# Substitutions in a minibinder against an Imm26 family immunity protein

The starting design was an 86-residue helical minibinder set against an Imm26 family immunity protein from Amycolatopsis sp. CA-230715. All structures and binding outcomes here were computed, not measured.

Target: MPGLVVLVPREIGVYNVARLSNDVSVEFYDLTVTEIRPVSEVEIREAIMLFKISVNKRALKSGSWPVVGKLPLTDEEKTVKDILFTQDSLSGKISKYIYDPVTKQSLESPATAEEVADLEAVAVWDPTHVEERLRDHYAGRRNKWVEHFRPK

Starting design: MTVEEFAELVREAKEYYKELDDADSALRARYRFALANLQIAYQMFKSGDDPEDLLDFLDDAFEQLIGFYPSVFGGRPERFRRFFRR

The two are predicted to dock like this:
């Protein structure tokens, strides 16, 4: 459900704030809390977004990522497209993948590795890999899953 | 398990994606993301990457693919796990 605000365990008793964006992606913020509590709109609006990716819903269903509130998407936020990349494992072809949350349509168009270098890959992230990515971020380490996703 | 057997699985999953051309667009997107995970796992297999890492992507892909086509993909995760974890 778009707008749900969830806490993502990073360390024991330490969480990052995330928010469901559209029916595909979740936004993860540079916003840390040390207790399970509601998170204000101001805190979320002022936070820097670290990354926006699709995640296996298992963590939401199990409660390992507790839901602590909802900040409904604005009309503008509802129209923001996801711009990602794919690489076909059989042909090696790289494409830009654009998901429109209004029409719920997607378009893939040919692209170079350079054109997609700063984009997230089309993938469903395992929740534990996301937790590891957050830990790596704050430790200043490269994340191995981000490296696995880079165009080949 | 051979590279060709894995490649055939990828091709099969791509064929079933075509059956979703007329489906609800949100469902098509969810399948496309699962297909991408399967393709990542295949690429890791070809590259000789750590089997445990590969299985993470494969397990997540099959979880979704089984939800779409249980008769096609059901039972396959056990065979793959046996191959990679033995």
């Amino acid at each position: 459900m778009p707008g749900l605000v969830v806490l993502v365990p990073r360390e024991i008793g330490v969480y990052n704030v995330a928010r469901l964006s559209n029916d595909v992606s979740v936004e993860f913020y540079d916003l840390t809390v040390t207790e399970i509590r509601p998170v204000s709109e101001v805190e979320i609006r002022e936070a820097i977004m670290l990354f926006k990716i699709s995640v296996n819903k298992r963590a939401l269903k199990s409660g390992s990522w507790p839901v602590v509130g909802k900040l409904p998407l604005t009309d503008e936020e509802k129209t923001v497209k996801d711009i990602l990349f794919t690489q076909d494992s059989l042909s090696g072809k790289i494409s830009k993948y654009i998901y429109d949350p209004v029409t719920k349509q997607s378009l893939e168009s040919p692209a170079t590795a350079e054109e997609v270098a700063d984009l997230e890959a089309v993938a469903v992230w395992d929740p534990t890999h996301v937790e590891e990515r957050l830990r790596d971020h704050y430790a200043g380490r490269r994340n191995k899953w981000v490296e696995h996703f880079r165009p080949k | 398990m051979t590279v060709e057997e894995f490649a055939e699985l990828v091709r099969e999953a791509k064929e079933y994606y075509k059956e979703l051309d007329d489906a609800d667009s949100a469902l098509r997107a969810r399948y496309r993301f699962a297909l991408a995970n399967l393709q990542i796992a295949y690429q890791m297999f070809k590259s000789g990457d750590d089997p445990e890492d590969l299985l993470d992507f494969l397990d997540d892909a099959f979880e979704q693919l089984i939800g779409f086509y249980p008769s096609v993909f059901g039972g396959r995760p056990e065979r793959f796990r046996r191959f990679f974890r033995r």

The binder's helix 1 touched the target loop carrying Asp88 and Leu90. Helix 2 lay across strands and loops, with binder Phe33 among target Val24, Ser54, Leu84, Tyr97 and Val122 to Val124. Helix 3 met target Asn56, Arg58, His129 and the helix bearing Lys144, Trp145 and Phe149. Each design was made from, and compared with, the best so far, called the template.

## 1. R32H/F33Y

Computed binding went down with R32H/F33Y. In helix 2, His32 lay against target Tyr97, giving up arginine's salt bridge to target Glu108. Tyr33 kept phenylalanine's neighbours but brought a hydroxyl into largely nonpolar surroundings. Either change could have been costly.

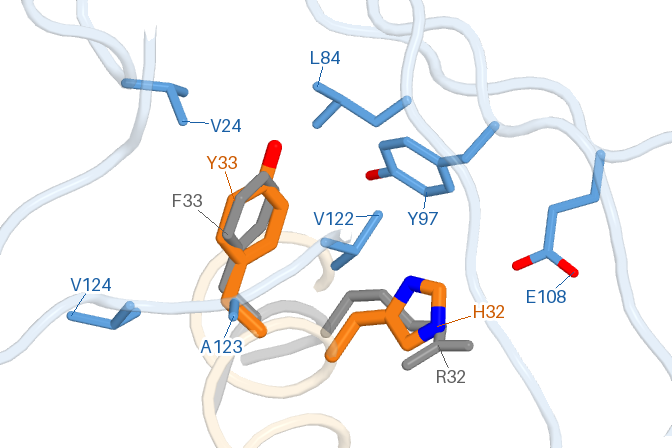
R32H/F33Y near target Val24, Tyr97, Glu108 and Val122, with old side chains gray, new ones orange and target residues blue. Only one of the repeated predictions is pictured each time, with dashes for its possible hydrogen bonds; some don't hold up in repeat predictions, and the text doesn't count them.

## 2. Q43L/M44F

Q43L/M44F ranked about level with the template. Further along helix 2, Leu43 rested on target Ser89, which glutamine had only grazed. Phe44 kept methionine's contact with target His148 and also reached Trp145. The extra nonpolar contact brought no predicted gain.

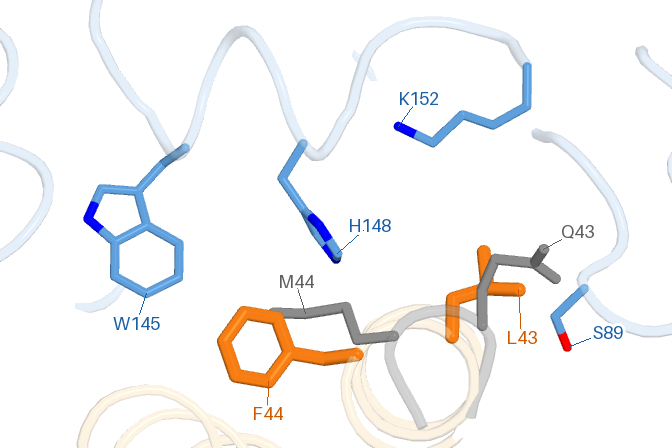
Q43L/M44F beside target Ser89, Trp145, His148 and Lys152.

## 3. F33A

F33A sent computed binding sharply down. Alanine only brushed target Val122 and Val124, and the ring's other contacts vanished. A methyl group presumably left this hydrophobic pocket mostly empty.

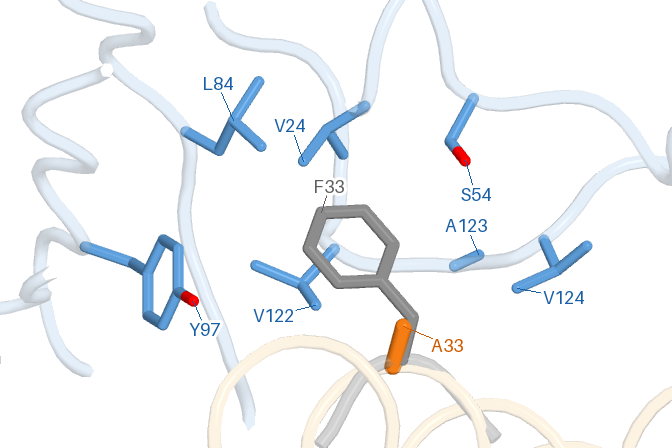
F33A among target Val24, Leu84, Tyr97 and Val122 to Val124.

## 4. I40T/K46R

The ranking held steady with I40T/K46R, although the pose shifted. In helix 2, Thr40 traded isoleucine's packing on target Phe149 for a hydrogen bond to the target's Val124 backbone. Arg46 made no lasting contact, where lysine had made little. Binder Lys14 exchanged its salt bridge to target Asp88 for a hydrogen bond to Ser89, so gains and losses may have cancelled.

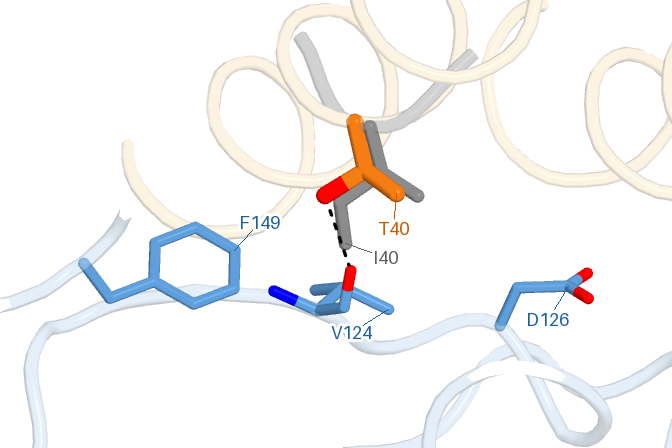
I40T near target Val124, Asp126 and Phe149, with the old binder laid onto the new pose.

## 5. A26G

A26G left computed binding essentially unchanged. This helix 2 alanine had only skimmed target Asp23 and Lys104, and glycine still skimmed Lys104. The methyl apparently contributed little.

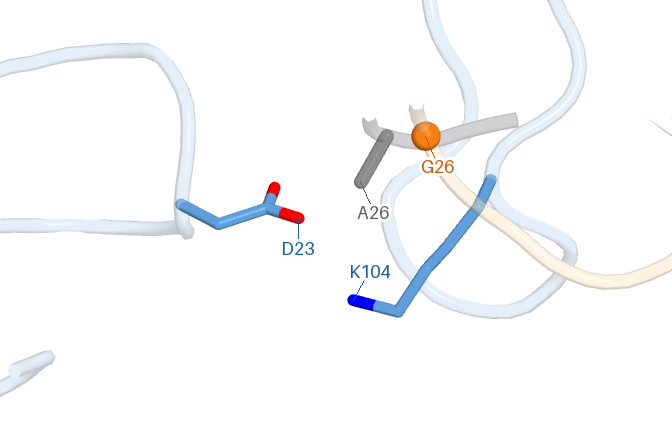
A26G beside target Asp23 and Lys104.

## 6. A29G/D53E

A29G/D53E ranked alongside the template. Gly29 gave up alanine's packing on target Tyr99. In helix 3, the longer Glu53 preserved both the salt bridge to target Lys144 and the contact with Trp145, suggesting that either acid fitted. Binder Asp56 lost hold of target His129.

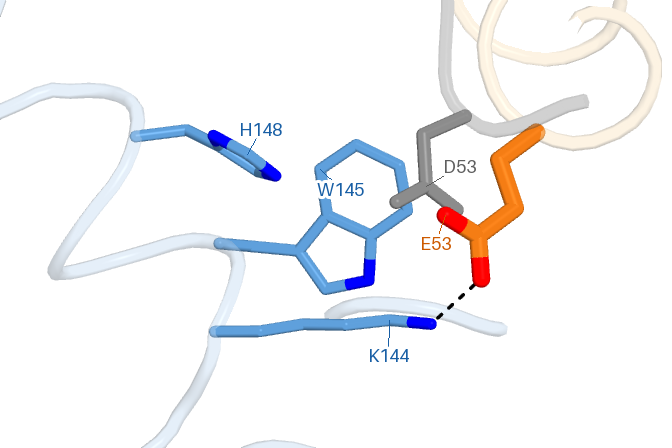
D53E facing target Lys144, Trp145 and His148.

## 7. N37H/E63A

With N37H/E63A, the design ranked far lower. His37 in helix 2 retained asparagine's hydrogen bond to the target's Val124 backbone, while its packing moved to Ala123. Ala63 in helix 3 lost glutamate's bonds to target Asn56 and Arg58. Removing that charge was a plausible cause, though the bulkier histidine could also have mattered.

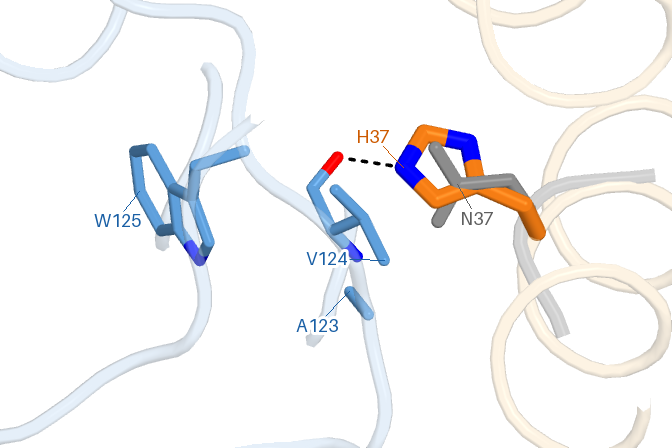
N37H beside target Ala123, Val124 and Trp125.

## 8. R32H/E63T

Computed binding went down steeply for R32H/E63T. His32 hydrogen-bonded to target Glu108 in place of the salt bridge, and the short, neutral Thr63 held neither target Asn56 nor Arg58. As in design 7, a large drop accompanied the loss of binder Glu63, but neither design isolated it.

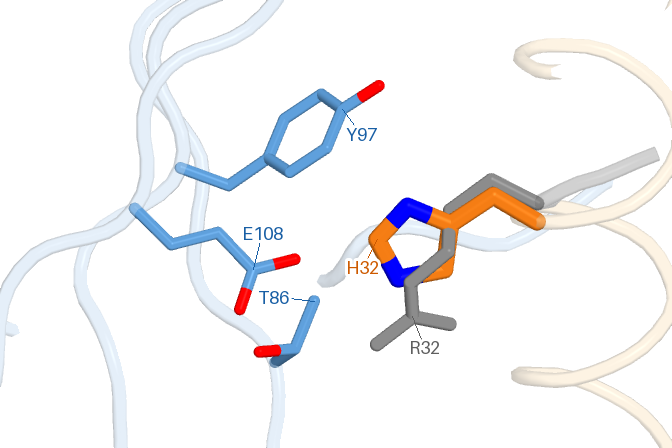
R32H near target Thr86, Tyr97 and Glu108.

## 9. K14A/Q43D

K14A/Q43D ranked lower. Ala14 removed helix 1's salt bridge to target Asp88, and binder Val10 left target Leu90. Asp43 gained a hydrogen bond to target Ser89. Helix 1 may have loosened, or the added negative charge may have suited the Asp88 loop poorly.

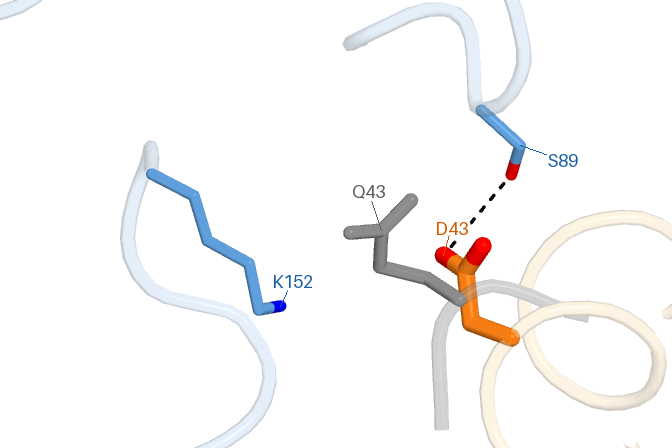
Q43D near target Ser89 and Lys152.

## 10. S25Y/K46H

S25Y/K46H made no appreciable difference to computed binding. Early in helix 2, Tyr25 reproduced serine's packing on target Lys104 and Gln105 and its hydrogen bond to Gln105, so the ring found no new partners. His46 lost only a faint contact with target Ser89.

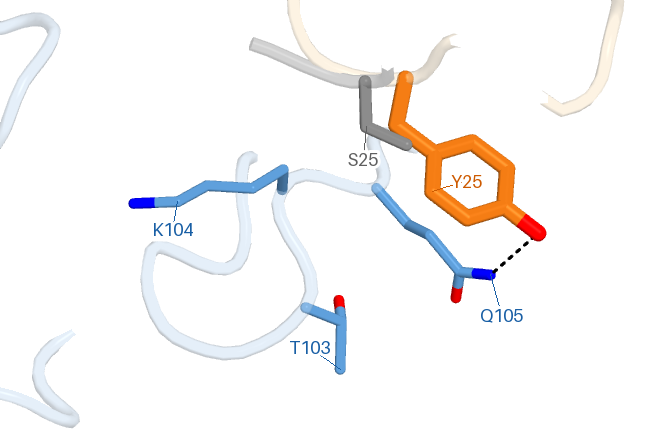
S25Y beside target Thr103, Lys104 and Gln105.

## 11. A34F/A36Y

A34F/A36Y ranked much lower, and its placement on the target was too uncertain to read contacts from. In the template's helix 2, Ala36 had sat against target Val122 and Ala34 had grazed Val124. One or both rings probably lacked room.

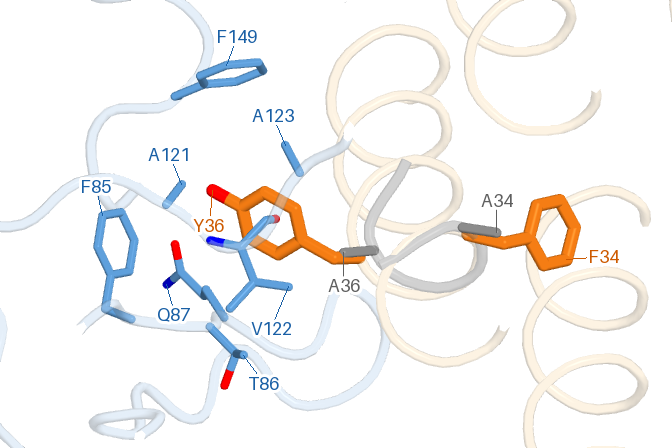
A34F/A36Y laid onto the earlier design's pose, near target Thr86, Gln87, Val122 and Phe149.

## 12. Q39H

Computed binding went up with Q39H, which became the template. Glutamine in helix 2 had hydrogen-bonded to target Asp88. Histidine instead packed against Asp88 and Ser89 and hydrogen-bonded to both the backbone and side chain of Ser89. Binder Lys46 also gained a bond to that backbone, and binder Asp53 one to target His148. A rigid ring able to donate and accept hydrogen bonds seemed to suit this polar loop.

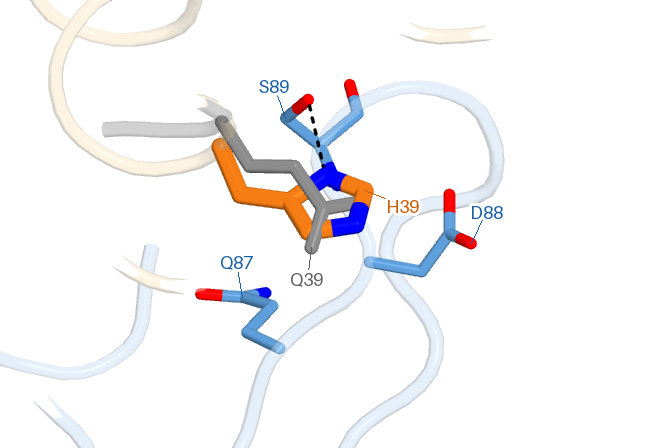
Q39H against target Gln87, Asp88 and Ser89.

## 13. S25G/S47A

S25G/S47A ranked higher and was carried forward as the template. Gly25 gave up serine's packing on target Lys104 and Gln105, and position 47 had no stable target contact before or after. The contacts did not explain the gain. Alanine may have steadied helix 2, but the two substitutions were not tested separately.

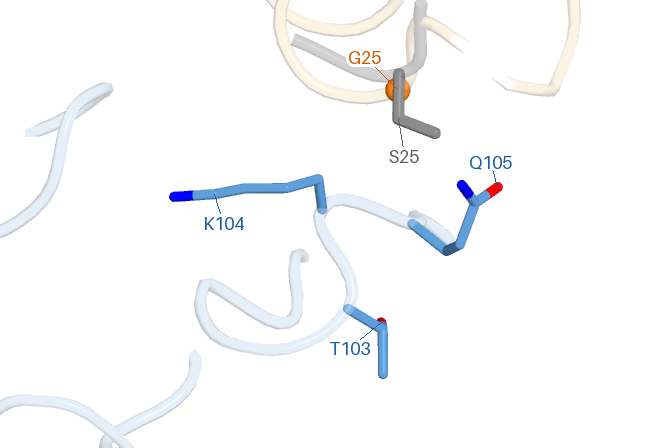
S25G near target Thr103, Lys104 and Gln105.

## 14. F33L

F33L brought computed binding far down. Leucine kept most of the pocket contacts and touched target Val124, but no longer reached Tyr97. Binder Lys46 also lost its bond to target Ser89. Hydrophobicity alone seemed insufficient without the larger, flat ring.

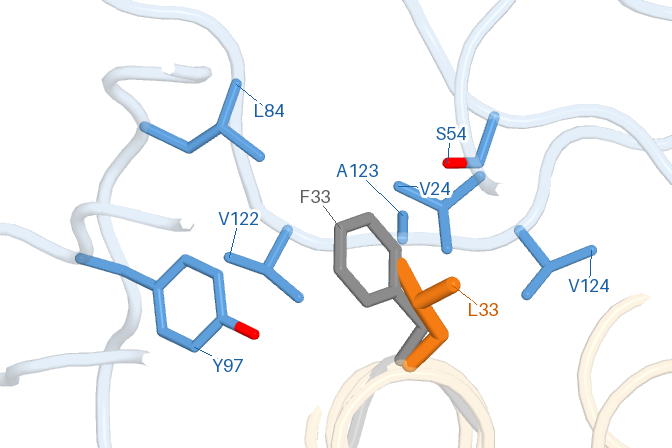
F33L among target Val24, Ser54, Tyr97 and Val122 to Val124.

## 15. F33L/D60T

F33L/D60T also ranked far below the template. Leu33 missed target Val24 and Tyr97. In helix 3, Asp60 had bonded to target Asn56 and Arg58 while lying near the like-charged Asp126. Thr60 gave up those bonds and hydrogen-bonded to Asp126, which did not make up for the leucine.

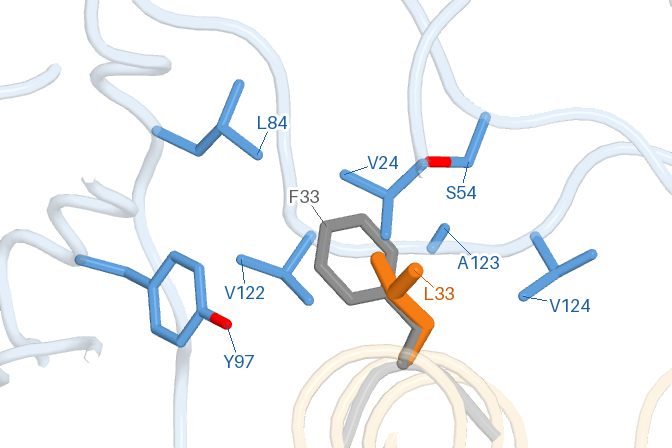
F33L in the pocket lined by target Val24, Tyr97 and Val122 to Val124.

## 16. A29T/F33L

For A29T/F33L, computed binding went down. Thr29 packed on target Tyr99 as alanine had, while Leu33 touched only target Val122 and Val124. The drop was smaller than with F33L alone, for reasons the contacts left unclear.

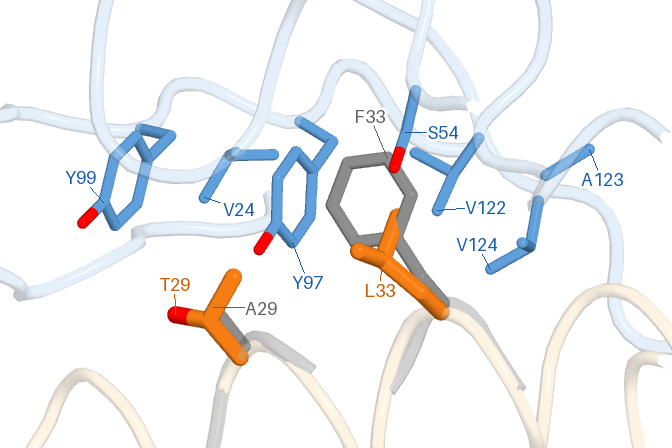
A29T/F33L near target Tyr97, Tyr99, Val122 and Val124.

## 17. F57E

F57E ranked lower. Phenylalanine in helix 3 had packed against the aromatic target residues Trp145 and Phe149. Glutamate instead bonded to target Asn56 and Arg58, and binder Asp56 lost target His129. The new polar contacts apparently did not repay these losses.

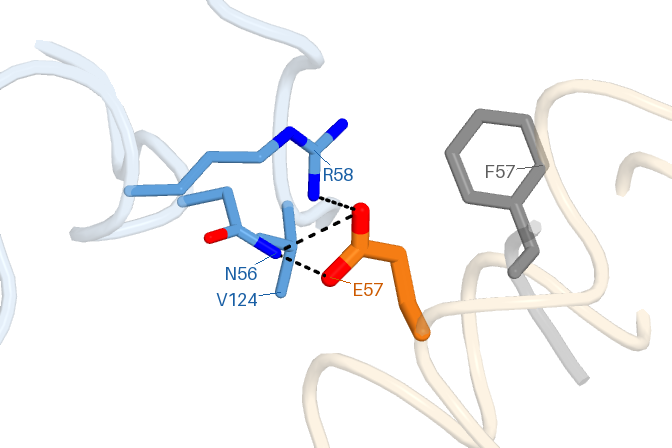
F57E near target Asn56, Arg58 and Val124, with the old binder laid onto the new pose.

## 18. F57E/D60T

F57E/D60T ranked about the same as the template, which was retained. Glu57 stayed against target Phe149, and Thr60 only grazed target Val124 and Asp126. Binder Arg32 and Gln43 gained hydrogen bonds to target Thr86 and Gln87, respectively. D60T seemed to offset F57E, perhaps by easing the crowding of negative charges near target Asp126.

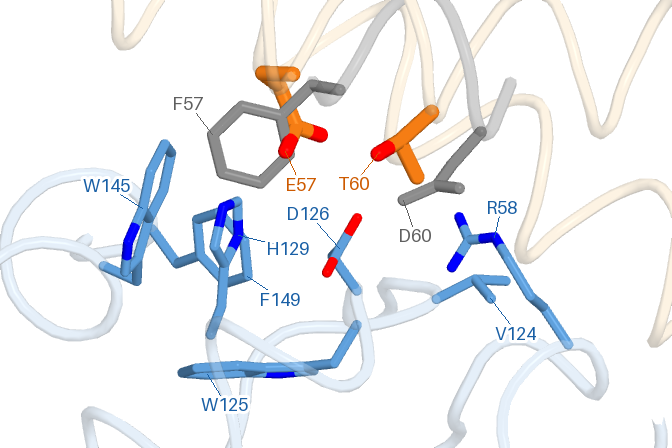
F57E/D60T near target Arg58, Asp126, Trp145 and Phe149.

## The final design and what the target wants

The best design overall was design 13, carrying S25G/Q39H/S47A. It ranked higher than the start, and its interface was predicted with confidence.

Final design: MTVEEFAELVREAKEYYKELDDADGALRARYRFALANLHIAYQMFKAGDDPEDLLDFLDDAFEQLIGFYPSVFGGRPERFRRFFRR

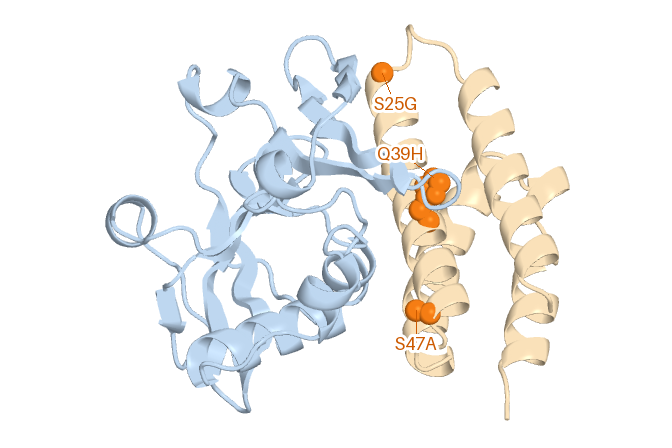
The final complex, with the target pale blue, the binder pale orange and side chains that differ from the start as orange spheres.

The predictions favored phenylalanine at binder position 33, filling the pocket around target Val24, Tyr97 and Val122, and histidine at 39, bonding to the target's Ser89 loop. Binder Phe57 was preferred over glutamate against target Trp145 and Phe149, unless Asp60 was replaced too.

Evidence from paired substitutions also supported keeping binder Lys14, Arg32 and Glu63 opposite target Asp88, Glu108 and Arg58, respectively, along with Asn37 against the target's Val124 backbone. Binder position 53 accepted either acid, and positions 25, 26, 44 and 46 tolerated change. Gly25 and Ala47 were favored as a pair.

The predictions argued against shrinking binder Phe33, even to leucine, against putting large rings at both Ala34 and Ala36, and against designs that gave up the acid at position 63.